# Nanobody variants against a bacterial YCII-related domain-containing protein

Target, a bacterial YCII-related domain-containing protein: MLHVVIAHDGTAPGTFERRMKIRPDHMAQGEKMMDAGQFLFGGAIIDGAGKLAGGVLIVDFDSREEIDEWLQEEPYILHKVWDRVEVHPFLVPPQFLSLLPKYAEVSV

Starting nanobody, numbered sequentially along the chain: QLQLVESGGGLVQAGGSMRLSCAASGTTSKSNVGWHRQAPGKQRELVAKIRKEDPWYDDSVKGRFTISRDNTKNTVYLQMNSLKVEDTAVYYCAALVSGSIVRFYWGQGTQVTVSS

Backbone model:
Amino acid sequence: MLHVVIAHDGTAPGTFERRMKIRPDHMAQGEKMMDAGQFLFGGAIIDGAGKLAGGVLIVDFDSREEIDEWLQEEPYILHKVWDRVEVHPFLVPPQFLSLLPKYAEVSV
Amino acid sequence: QLQLVESGGGLVQAGGSMRLSCAASGTTSKSNVGWHRQAPGKQRELVAKIRKEDPWYDDSVKGRFTISRDNTKNTVYLQMNSLKVEDTAVYYCAALVSGSIVRFYWGQGTQVTVSS
């Protein structure tokens, strides 16, 4: 099941420093999810000053409960980098599905 | 806004038992509630969680700790038996409230000190 996850960094002082310290753990979680076919595409949100301020993930889990279980162990949540997370069911139009590695066919 | 208040921490001898309570200002019956701990110089770690009545435990506490929920009191408990010095930490209650906007709420923590 495809969902979009839109995460927003907190605005409390020290949040950006925590993001940078925790980023290796966050990237490792993302790699694990990519290897499991659960994280298909994403990027960082940047603010008007050009600083990293959040993230957007296109995820593929079997249920909403599995997404919530990931979020409960997500390093940016555990260390208070993300303080607001939106989760919405998501549809990718057919003309864009082949851009996602999981749906791209390799016929050679 | 959900408020979480931990209680029940303190000093206990190794091999002893202690029960932590996490009182919520509203219902958590549909929430993932967990207990986390942070020892000095270590990262905060999840030690137990419960969704509805389905518990999960980290291997370091499995068989010794039991998480339970009383929905009539909006309270989640962590029963800690056979305590070890390594269990010394600040224990935090946390709740994930599901929805199109997911919210995380943390308590302020309660100190657990296990003496040899």
């Amino acid at each position: 099941m495809l969902h979009v996850v839109i995460a927003h960094d907190g605005t409390a002082p020290g949040t950006f420093e925590r993001r940078m310290k925790i980023r290796p753990d966050h990237m490792a979680q993302g790699e694990k999810m990519m290897d499991a076919g659960q994280f298909l595409f994403g990027g960082a949100i940047i603010d008007g000053a050009g600083k990293l301020a959040g993230g957007v993930l296109i995820v593929d889990f079997d249920s909403r409960e599995e997404i919530d279980e990931w979020l409960q162990e997500e390093p940016y949540i555990l260390h208070k980098v993300w303080d607001r997370v939106e989760v919405h069911p998501f549809l990718v139009p057919p003309q864009f599905l082949s851009l996602l590695p999981k749906y791209a066919e390799v016929s050679v | 806004q959900l408020q979480l208040v931990e209680s029940g921490g303190g000093l206990v001898q190794a091999g002893g038992s202690m029960r932590l309570s996490c009182a919520a200002s509203g219902t958590t019956s549909k929430s993932n509630v967990g207990w986390h701990r942070q020892a000095p110089g270590k990262q905060r770690e999840l030690v137990a969680k419960i969704r509805k009545e389905d518990p999960w435990y980290d291997d370091s506490v499995k068989g010794r700790f039991t998480i339970s929920r009383d929905n009539t009191k909006n309270t989640v408990y962590l029963q800690m038996n056979s305590l070890k010095v390594e269990d010394t930490a600040v224990y935090y209650c946390a709740a994930l409230v599901s929805g199109s906007i997911v919210r995380f709420y943390w308590g302020q923590g309660t100190q657990v000190t296990v003496s040899s």

All structures and binding outcomes below were predicted computationally, not measured.

## Trial 1: S31Y/R51Y

In the binder, Ser31 (CDR1) had no steady target contact, while Arg51 (CDR2) formed a salt bridge with target Glu65. With S31Y/R51Y, the nanobody ranked above the starting design in predicted binding, and both mutations were kept.

The pose shifted: Tyr51 packed against target Gln72 and Glu73, Tyr31 grazed Gln72, and binder Asn32 gained contacts with target Gln72 and Leu78. An aromatic ring may suit this helical surface, although neither mutation was tested alone.

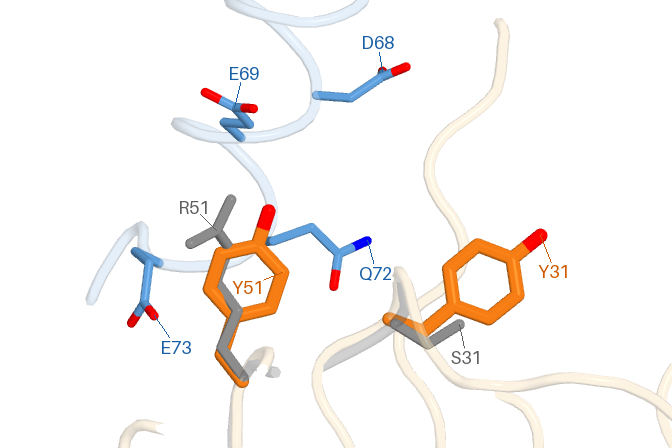
S31Y/R51Y with the old binder laid onto the new pose, showing old side chains in gray, new ones in orange and target Asp68, Glu69, Gln72 and Glu73 in blue. The close-ups each come from a single predicted structure, whose polar contacts are dashed; the text counts only contacts that most of the models share.

## Trial 2: G99H/V102P

In CDR3, the Gly99 backbone hydrogen-bonded to target Arg64, while Val102 paired backbones with target Val85 and packed against Leu71 and Ile77. For G99H/V102P, predicted affinity fell far below that of the best design so far.

No reliable pose emerged. Proline lacks an amide hydrogen and may have broken the backbone pairing, though histidine could also have strained the loop.

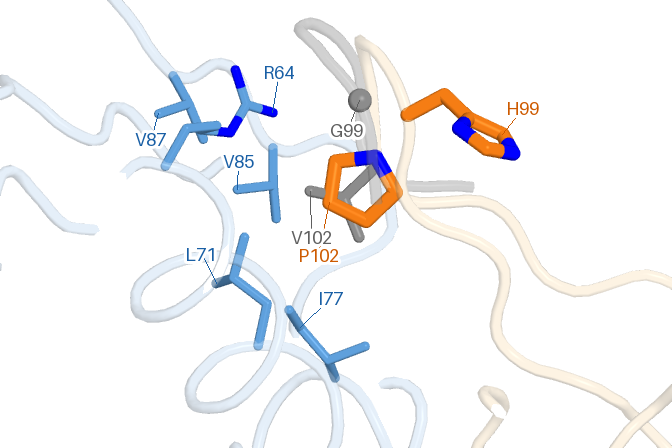
G99H/V102P with target Arg64, Leu71, Ile77, Val85 and Val87.

## Trial 3: N32D/D58E

Binder Asn32 hydrogen-bonded to target Gln72 and touched Leu78, whereas Asp58 (CDR2) had no steady contact. With N32D/D58E, binding was expected to decrease sharply relative to the best design so far.

The complex could not be modelled confidently. A negative charge near target Glu73 is a plausible cause, but D58E cannot be excluded.

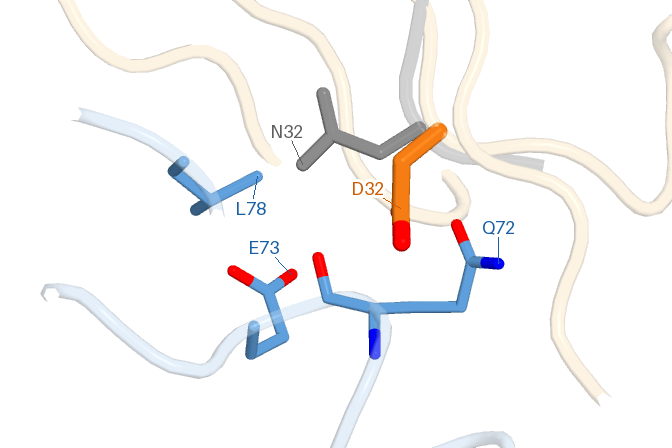
N32D laid onto the earlier design's pose, with target Gln72, Glu73 and Leu78.

## Trial 4: S100N/F104Y

In CDR3, Ser100 paired backbones with target Val87, and Phe104 rested against target Ile77, Leu78 and Lys80. The S100N/F104Y binder was predicted to underperform the best design so far.

Asn100 kept the pairing, while Tyr104 exchanged packing on Ile77 and Leu78 for hydrogen bonds to their backbone. These may not have repaid the lost nonpolar contact, or asparagine may have suited the loop less well.

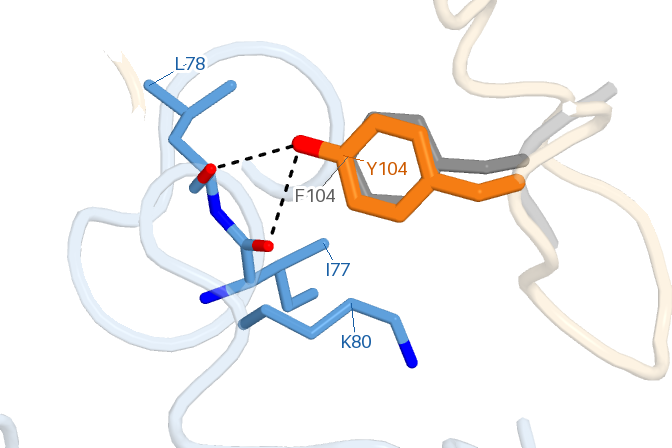
F104Y with target Ile77, Leu78 and Lys80.

## Trial 5: S98W

Ser98 (CDR3) hydrogen-bonded to target Asp68 and Gln72 and touched Leu71. Judged against the best design so far, the S98W variant's modelled hold was far looser.

It had no dependable pose. The indole was probably too bulky for a site so close to the target helix.

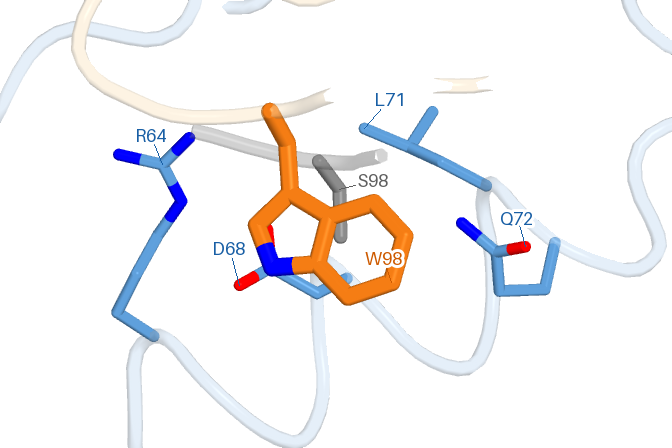
S98W with target Arg64, Asp68, Leu71 and Gln72.

## Trial 6: Y31L

Binder Tyr31 only brushed target Gln72. Y31L left predicted affinity about level with the best design so far, and tyrosine was retained.

Leu31 made similarly marginal contact, which may explain the tolerance, although binder Ser98 lost its hydrogen bond to Gln72.

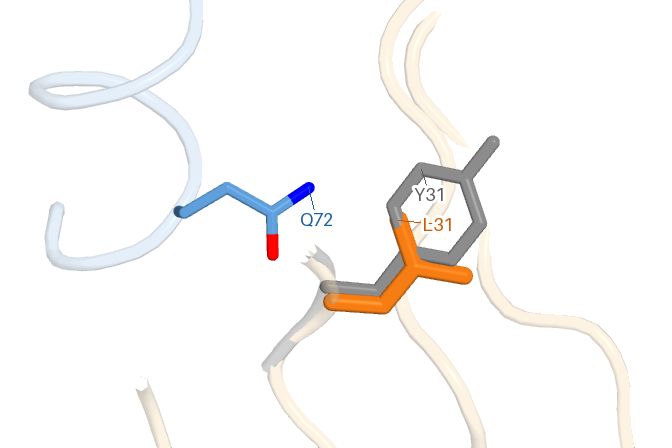
Y31L beside target Gln72.

## Trial 7: K49I/F104I

Lys49 (CDR2) formed a salt bridge with target Glu73 and touched Leu78; binder Phe104 lay against target Ile77, Leu78 and Lys80. With K49I/F104I, predicted binding ranked far below the best design so far.

No convincing pose was found. Losing the charge pair, the broad aromatic face or both could account for this.

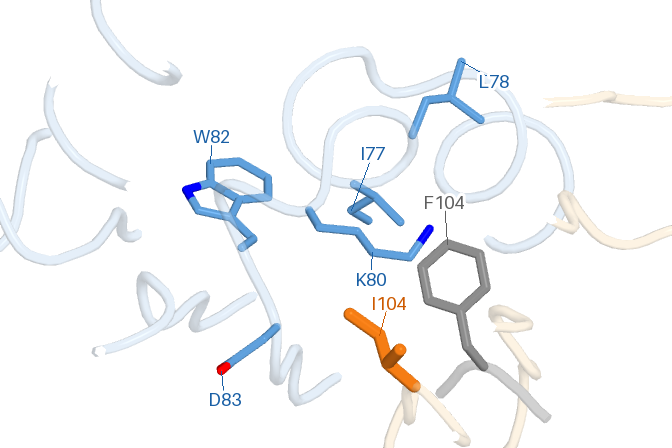
F104I with target Ile77, Leu78, Lys80, Trp82 and Asp83.

## Trial 8: L96V/I101E

In CDR3, Leu96 packed against target Gln72 and Ile77, and Ile101 against target Glu86. For L96V/I101E, computed affinity fell relative to the best design so far.

Val96 kept a backbone hydrogen bond to Gln72 but lost the packing, and Glu101 sat near the like-charged Glu86. Binder Ser98 and Phe104 also lost contacts. Shorter reach and charge repulsion may both have contributed.

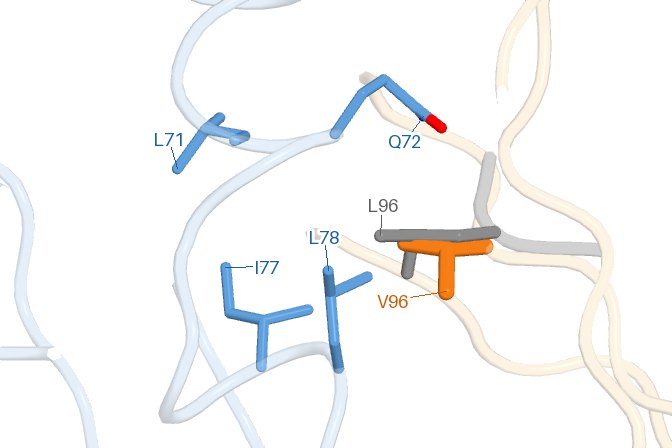
L96V with target Leu71, Gln72, Ile77 and Leu78.

## Trial 9: S100L

Binder Ser100 shared a backbone hydrogen bond with target Val87. With S100L, binding was expected to decrease relative to the best design so far.

That bond persisted, but binder Val102 lost its packing against target Leu71. The side chain at position 100 may therefore influence how the rest of CDR3 sits.

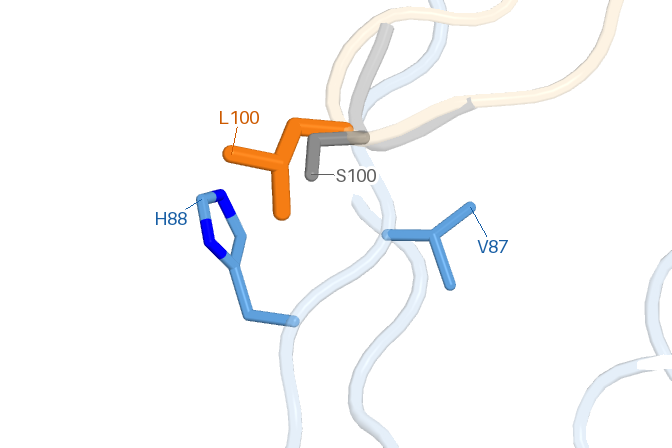
S100L with target Val87 and His88.

## Trial 10: W56S/V102Q

Trp56 (CDR2) lay against target His79, while binder Val102 contacted target Leu71, Ile77 and Val85. The W56S/V102Q binder was predicted to fall well short of the best design so far.

Its placement was uncertain. Removing an aromatic contact and putting a polar amide into a hydrophobic patch were both plausible costs.

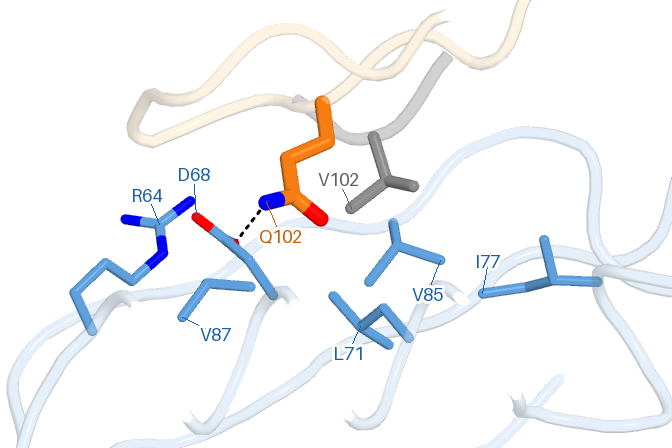
V102Q with target Arg64, Asp68, Leu71, Ile77, Val85 and Val87.

## Trial 11: Y51M/F104I

Binder Tyr51 packed against target Gln72 and Glu73, and binder Phe104 against target Ile77, Leu78 and Lys80. Compared with the best design so far, the predicted hold of Y51M/F104I was much looser.

No trustworthy pose resulted. Aliphatic side chains may replace these rings poorly. F104I was shared with trial 7, which casts suspicion on it without isolating it.

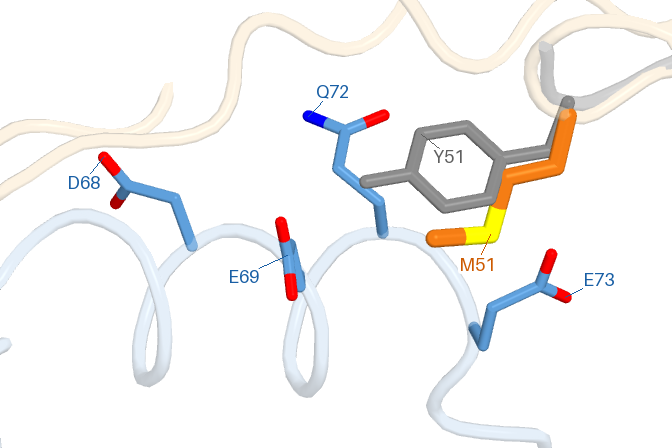
Y51M laid onto the earlier design's pose, with target Asp68, Glu69, Gln72 and Glu73.

## Trial 12: K52T/F104W

Lys52 (CDR2) formed a salt bridge with target Glu69, and binder Phe104 touched target Ile77, Leu78 and Lys80. K52T/F104W increased predicted affinity over the best design so far, and both mutations were carried forward.

Thr52 had no steady contact, whereas Trp104 hydrogen-bonded to the Ile77 backbone while packing against Leu78 and Lys80. Elsewhere, contacts were both gained and lost. The indole's combination of a broad face and a hydrogen-bond donor may explain the gain, but F104W was not tested alone.

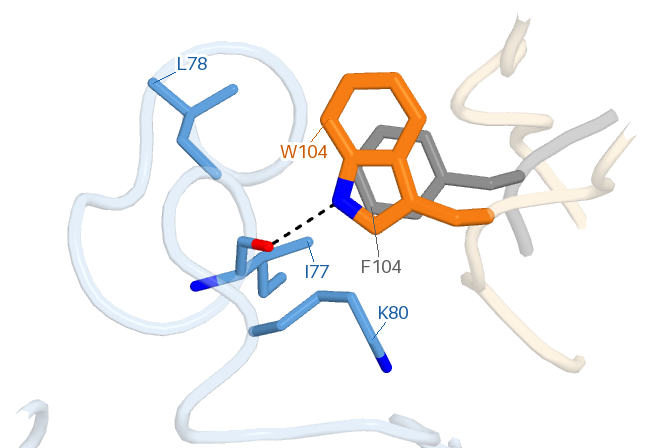
F104W with target Ile77, Leu78 and Lys80.

## Trial 13: N32H/K49L

Binder Asn32 hydrogen-bonded to the backbone and side chain of target Gln72, and binder Lys49 touched target Leu78. With N32H/K49L, modelled binding ranked far below the best design so far.

The nanobody could not be placed with confidence. Histidine may have disrupted the bonding around Gln72, and leucine removed a positive charge near target Glu73.

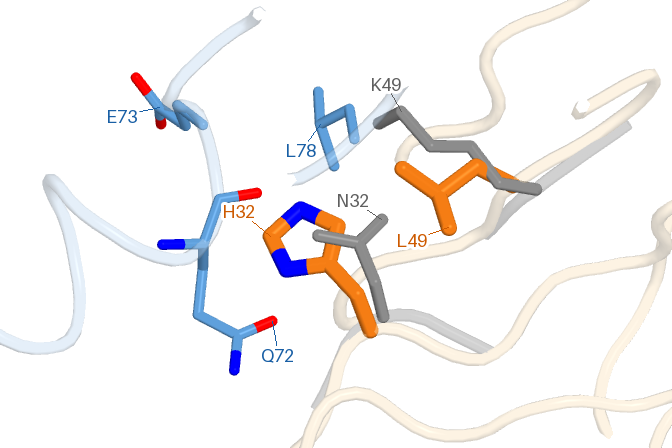
N32H/K49L with target Gln72, Glu73 and Leu78.

## Trial 14: N32T

Binder Asn32, a hydrogen-bond partner of target Gln72, was mutated alone. For N32T, predicted affinity rose above that of the best design so far, and the mutation was kept.

Thr32 made the same kinds of hydrogen bond. Binder Leu46 gained contact with target His79, while binder Lys49 lost contact with target Leu78. A compact hydroxyl side chain may fit better, but the contacts do not clearly explain the gain.

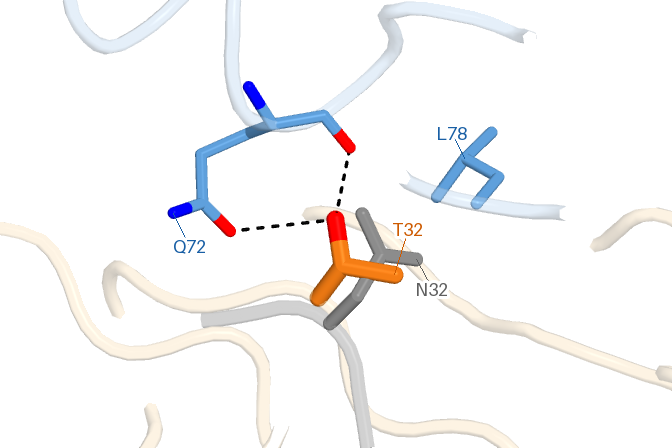
N32T with target Gln72 and Leu78.

## Trial 15: S100G/W104L

Binder Ser100 paired with target Val87; binder Trp104 hydrogen-bonded to the backbone of target Ile77 and Leu78 and lay against Leu78 and Lys80. With S100G/W104L, binding was expected to drop steeply from the best design so far.

No reliable complex was obtained. Leucine lacks the indole's donor and broad face, and glycine may have made the loop too flexible.

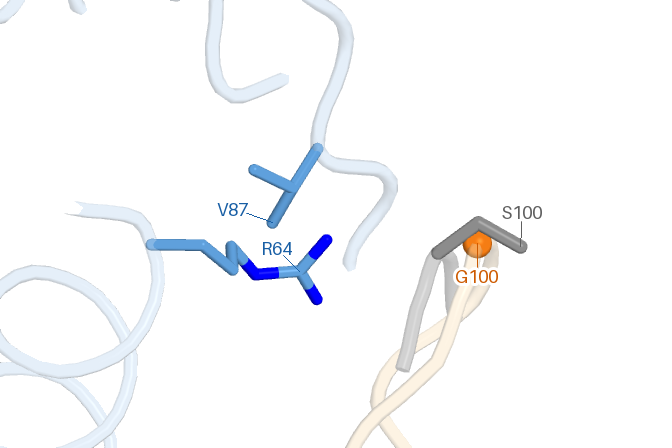
S100G with target Arg64 and Val87.

## Trial 16: T32S/T52K

Binder Thr32 hydrogen-bonded to target Gln72, while binder Thr52 had no steady partner. The T32S/T52K binder was predicted to outbind the best design so far, and both mutations were kept.

Ser32 preserved the hydrogen bonds, and Lys52 restored the salt bridge with target Glu69. That charge pair probably helped, although serine may also have contributed.

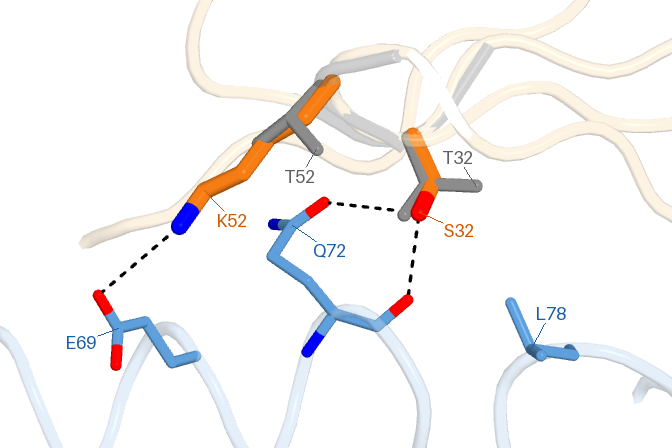
T32S/T52K with target Glu69, Gln72 and Leu78.

## S31Y/N32S/R51Y/F104W

The best design overall came from trial 16. It had a confidently modelled interface and ranked far above the start in predicted binding.

Final sequence: QLQLVESGGGLVQAGGSMRLSCAASGTTSKYSVGWHRQAPGKQRELVAKIYKEDPWYDDSVKGRFTISRDNTKNTVYLQMNSLKVEDTAVYYCAALVSGSIVRWYWGQGTQVTVSS

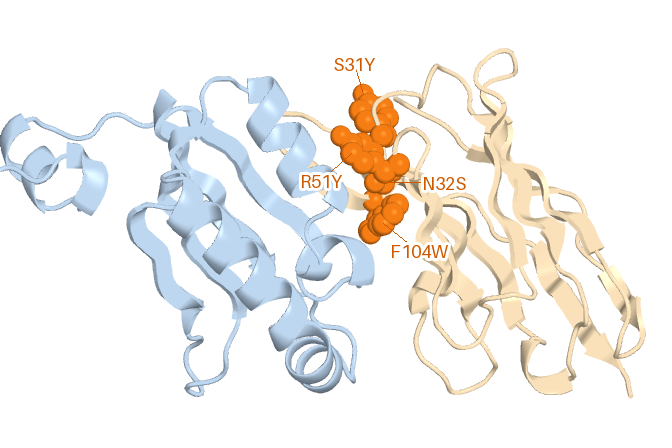
The final complex, with the target in pale blue, the binder in pale orange and the side chains that differ from the start as orange spheres.

## What the predictions favor

Around target Gln72, the predictions favored a small, neutral hydrogen-bonding residue at binder position 32, together with Tyr51, Leu96 and Ser98. Binder Lys49 and Lys52 complemented target Glu73 and Glu69, while position 31 accepted tyrosine or leucine.

Against target Ile77, Leu78 and Lys80, the best designs carried tryptophan at binder position 104, with binder Trp56 on the neighboring target His79. In CDR3, Ser100 and Val102 paired backbones with target Val87 and Val85, and the nonpolar Val102 side chain met target Leu71.

The predictions argued most directly against bulk at binder positions 98 and 100. Paired mutations also suggested avoiding aspartate or histidine at 32, loss of the charge at 49, an acid at 101, proline or glutamine at 102, and aliphatic residues at 104.